Tuning a minibinder against an Enterobacterales integrase

The binder covers a largely polar surface of an Enterobacterales integrase, where helices and neighboring loops present arginine, histidine and serine side chains. It is a 68-residue minibinder that meets this surface with its second and third helices. All structures and binding outcomes here are computed, not measured.

Target sequence: MNFVEGCKSVQEVKAVATELLKQGKGLTLYRDAWLLGYELMLRVSDLRSIRYDDIKGDHLVLSQQKTGESIRVRLTDTAKRIIAARREANPDHVYLLQLDSHRSKGKPVSRSKLHEEISYAGEKLGLNLSTHSMRKSKPTIGYDNGEDIAVISKALGHKSLSSTLHYIGATQRKVDDFSDKYSLEGLL

Starting binder sequence: MITLEEVAEKISDLYRNYKKYFSEEIFYERFNELMEVKKTANEEEKKEIKRLMRMLDEVDDKERARLA

Each variant is made from, and compared with, the parent sequence, meaning the best design so far.

What does aspartate in place of Tyr28 do? On binder helix 2, the tyrosine hydrogen-bonds to target Arg111 and Thr131 and lies against Arg111 and His115. The modelled interface improves, and this variant becomes the parent. Asp28 forms a salt bridge with Arg111 and a hydrogen bond with target His132, suggesting that a carboxylate suits this basic patch better than a ring. Elsewhere, binder Lys38 pairs with target Glu116, while binder Asp60 loses its bridge to Arg111.

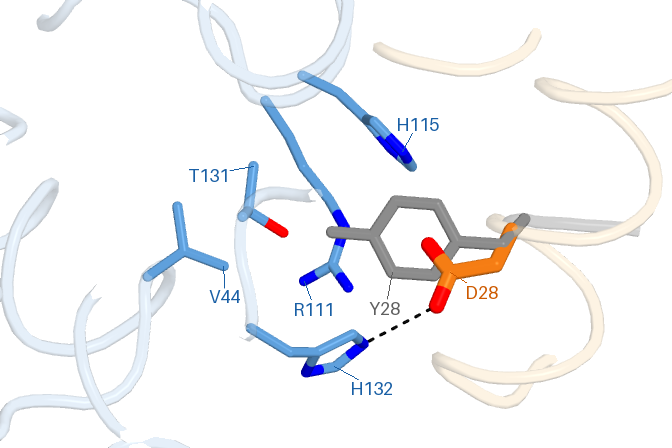
Aspartate (orange) in place of Tyr28 (gray), with target residues including Arg111, His115 and His132 in blue. Dashes in these pictures mark polar contacts in a single prediction; the discussion ignores those that don't recur across predictions.

How does aspartate fare in place of Arg54, a helix 3 residue that touches target Arg103 despite their shared positive charge? It comes out behind in the prediction. Asp54 makes no lasting target contact, so the arginine's reach may be worth more than relief from repulsion.

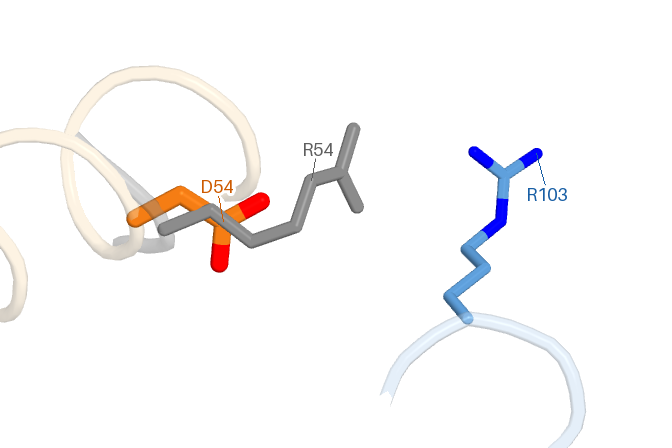
Aspartate in place of Arg54, with target Arg103.

What follows from glutamine in place of Asp28, the partner of target Arg111 and His132? The calculation strongly disfavors it. No reliable binding arrangement emerges, so contacts cannot be assigned. Possibly glutamine offers neither aspartate's charge nor tyrosine's broad contact surface.

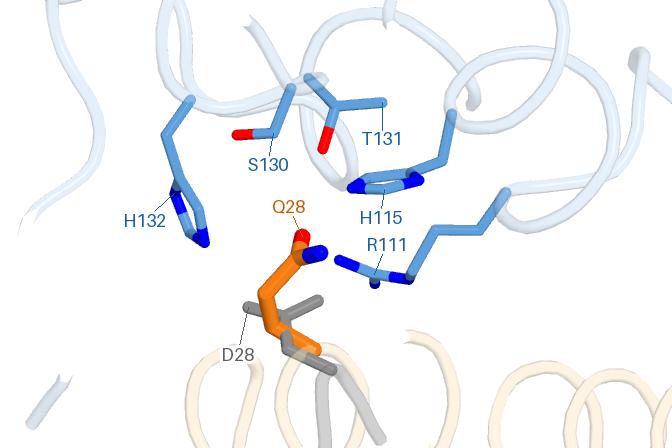
Glutamine in place of Asp28, with target Arg111, His115 and His132.

What about methionine in place of Phe31, whose ring extends from helix 2 onto target Ser112, His115 and Glu116? This substitution is computed to be favorable and is carried forward. Met31 still touches Ser112 and His115. Among other shifts, binder Asn32 gains a hydrogen bond to His115, and binder Lys39 a salt bridge to target Glu123. A flexible side chain may let the helix settle more comfortably.

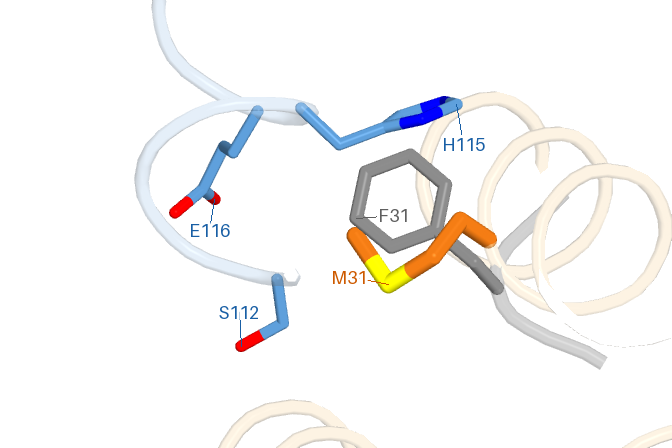
Methionine in place of Phe31, with target Ser112, His115 and Glu116.

How does leucine do in place of Met31, which rests against target Ser112 and His115? The modelled interface deteriorates. Leucine touches the same residues, so the contacts do not explain the result. Perhaps an unbranched chain fits better than either a branch or a ring.

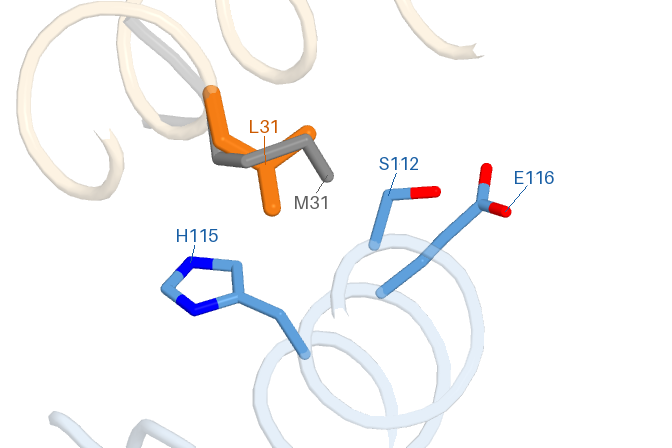
Leucine in place of Met31, with target Ser112, His115 and Glu116.

In the current parent, Asp60 on helix 3 touches target Arg111 and again forms a salt bridge with it. What happens with tryptophan in its place? The variant is disfavored by the calculation. Trp60 lies against Arg111 but cannot complement its charge, a likely cost, and binder Lys39 loses its bridge to target Glu123.

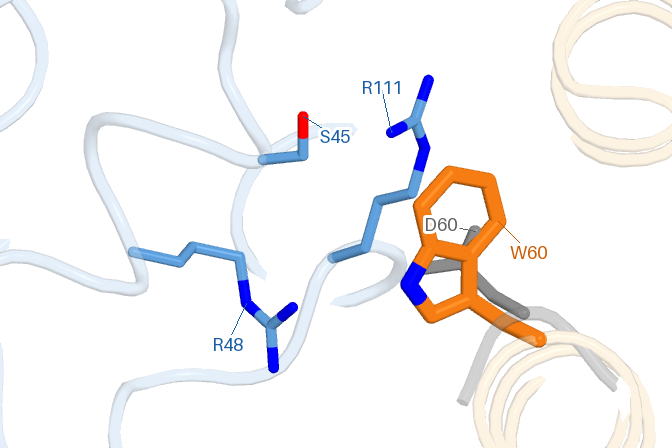
Tryptophan in place of Asp60, with target Ser45, Arg48 and Arg111.

What is the effect of leucine in place of Phe27, which sits on helix 2 against target Arg111 and Ser112? The prediction puts it behind the parent. Leu27 reaches only Arg111, and losses elsewhere include the hydrogen bond from binder Asp28 to target His132. The smaller side chain probably fills this space less well.

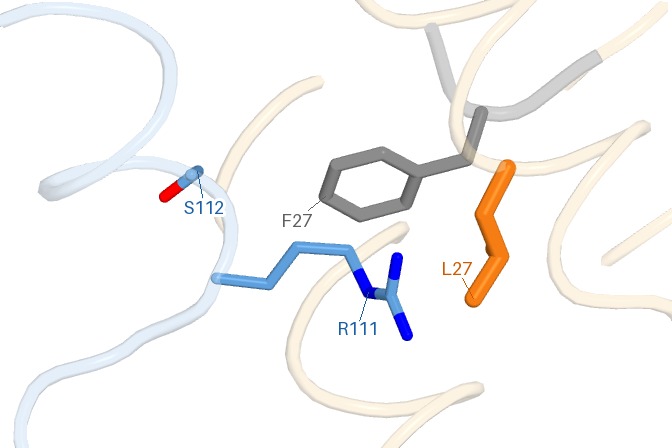
Leucine in place of Phe27, with target Arg111 and Ser112.

And glutamine in place of Phe27, at that same contact with target Arg111 and Ser112? It is computed to be unfavorable. Gln27 only grazes Arg111, and a new salt bridge between binder Glu25 and target Lys66 does not compensate. A polar amide seems a poor replacement for the aromatic face.

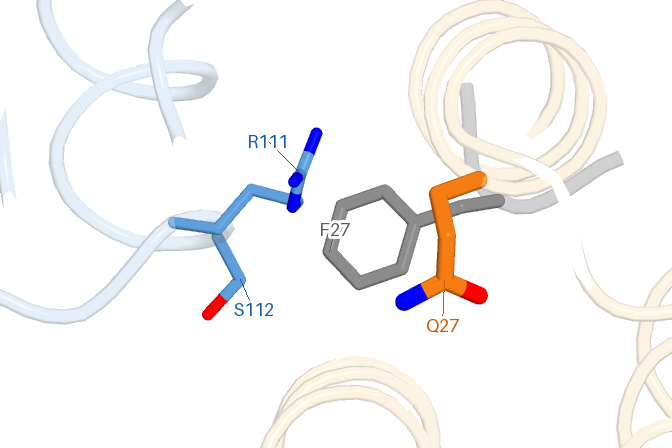
Glutamine in place of Phe27, with target Arg111 and Ser112.

What comes of arginine in place of Glu29, a helix 2 residue with no persistent target partner? The prediction is essentially unchanged, and the parent stays. Arg29 finds no partner either, which probably explains why reversing the charge matters so little.

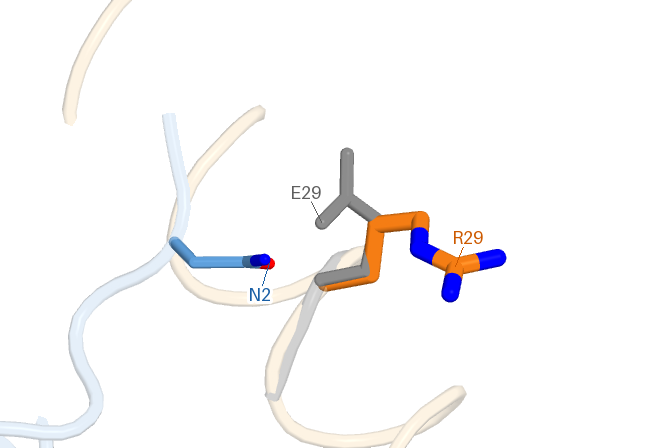
Arginine in place of Glu29, with target Asn2.

How does a variant fare with glycine in place of Glu24 and glutamate in place of Asp57? Glu24, on helix 2, forms a salt bridge with target Arg111. Asp57, on helix 3, hydrogen-bonds to target Ser110 and Ser112, including the latter's backbone. The pair comes out far behind, with no dependable placement of the binder. Glycine removes a charge and may loosen the helix, while glutamate may overreach the serines, but their effects cannot be separated.

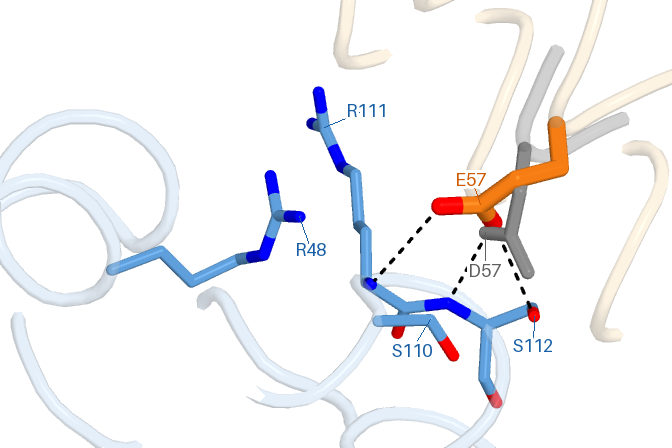
Glutamate in place of Asp57, with target Arg48, Ser110, Arg111 and Ser112.

What does glutamine do in place of Glu24, which both touches target Arg111 and pairs with its charge? The calculation disfavors it. Gln24 stays against Arg111, but a hydrogen bond replaces the salt bridge, suggesting that the negative charge itself is useful.

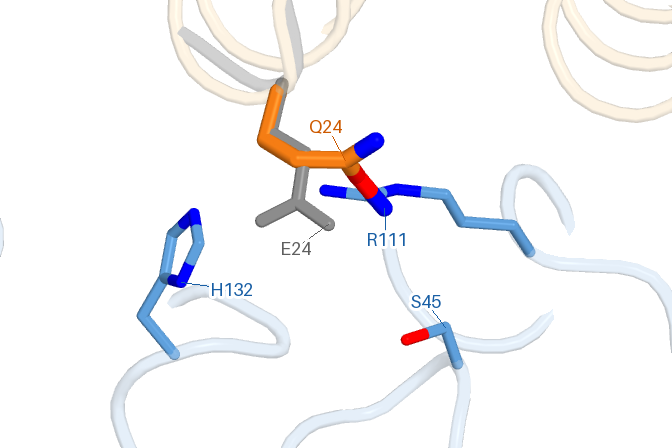
Glutamine in place of Glu24, with target Ser45, Arg111 and His132.

How about isoleucine in place of Phe27, the ring beside target Arg111 and Ser112? The modelled interface deteriorates sharply. Ile27 keeps contact with Arg111 but, like leucine and glutamine, misses Ser112. The contacts do not explain the larger penalty, though branching next to the backbone may fit this helix poorly.

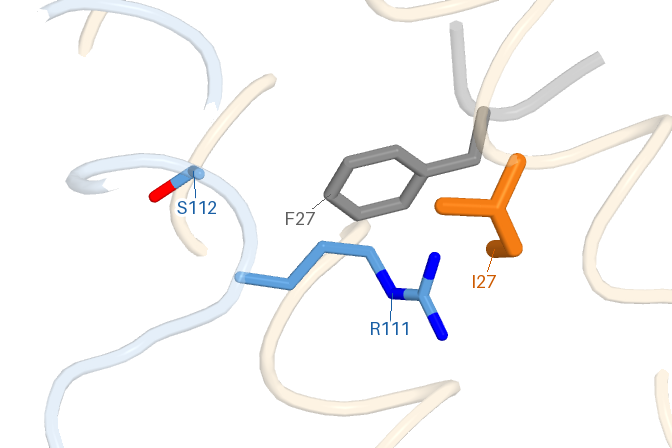
Isoleucine in place of Phe27, with target Arg111 and Ser112.

What results from aspartate in place of Glu24 together with leucine in place of Arg64? Glu24 pairs with target Arg111, while Arg64, on helix 3, touches target Gln65 and sits near the like-charged target Arg48. This variant comes out ahead in the prediction and becomes the parent. Asp24 bridges to target Lys66 as well as Arg111 and touches His132, and Leu64 nestles against target Ser45, Gln65 and Lys66. Added charge pairing, closer packing and reduced repulsion could each contribute, so neither substitution can be credited alone.

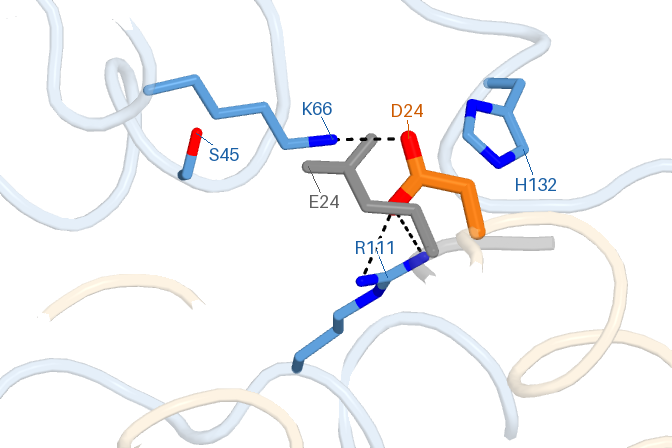
Aspartate in place of Glu24, with target Ser45, Lys66, Arg111 and His132.

What happens with aspartate in place of Asn32, which hydrogen-bonds from helix 2 to target His115? It is computed to be strongly unfavorable. Asp32 merely brushes target His115, Ser130 and His132, and binder Asp28 also loses contact with His115. The site may need the amide's hydrogen-bond donor, or may tolerate no further negative charge beside Asp28.

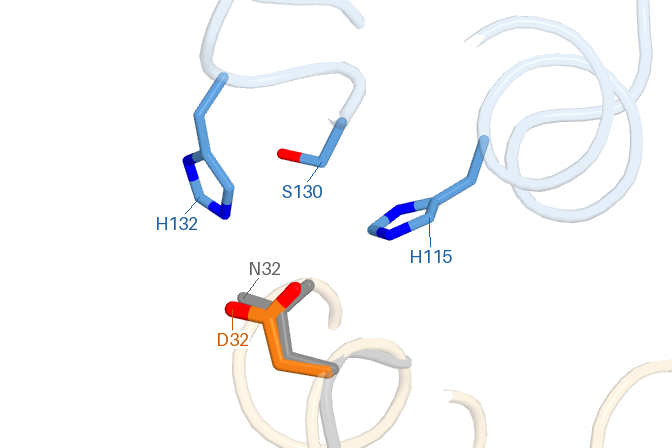
Aspartate in place of Asn32, with the parent binder overlaid on the new pose beside target His115, Ser130 and His132.

What does threonine do in place of Ser23, a binder loop residue without lasting target contact? The calculation finds the two about level, and serine stays. Thr23 also makes no steady contact, presumably leaving its extra methyl group little to influence.

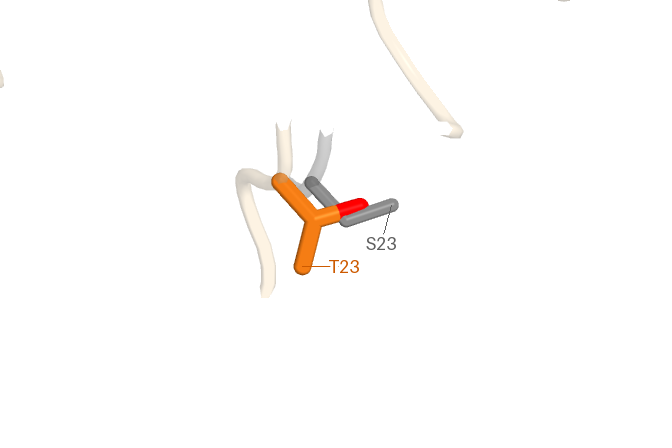
Threonine in place of Ser23, with no target residue close enough to draw.

The best design carries aspartate in place of both Glu24 and Tyr28, methionine in place of Phe31, and leucine in place of Arg64. It comes out far ahead of the starting binder in the prediction, and its interface is modelled with confidence.

Final binder sequence: MITLEEVAEKISDLYRNYKKYFSDEIFDERMNELMEVKKTANEEEKKEIKRLMRMLDEVDDKELARLA

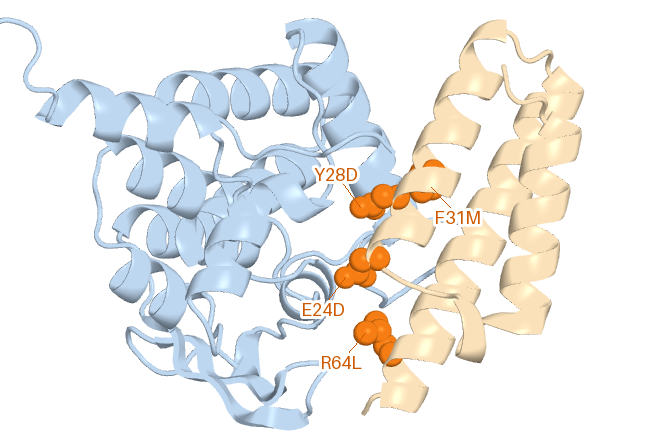
The final complex, with the target pale blue, the binder pale orange and the substituted side chains as orange spheres.

Against this target, the predictions favor surrounding target Arg111 with carboxylates from binder positions 24, 28 and 60, alongside a phenylalanine ring at 27. Near target His115, they favor flexible methionine at binder position 31 and neutral asparagine at 32. Leucine at 64 fits against target Gln65 and Lys66, although its support comes only in combination with Asp24. The favored model also keeps binder Asp57 hydrogen-bonded to target Ser112, binder Arg54 against target Arg103, and binder Lys38 and Lys39 paired with target Glu116 and Glu123.

The calculations argue against neutralizing the binder's acids around target Arg111, giving up the ring at 27, or placing leucine at 31. They also discourage adding acid simply because an arginine or histidine is nearby, as at binder positions 54 and 32: negative charge is expected to help where the side chain actually reaches a positive partner.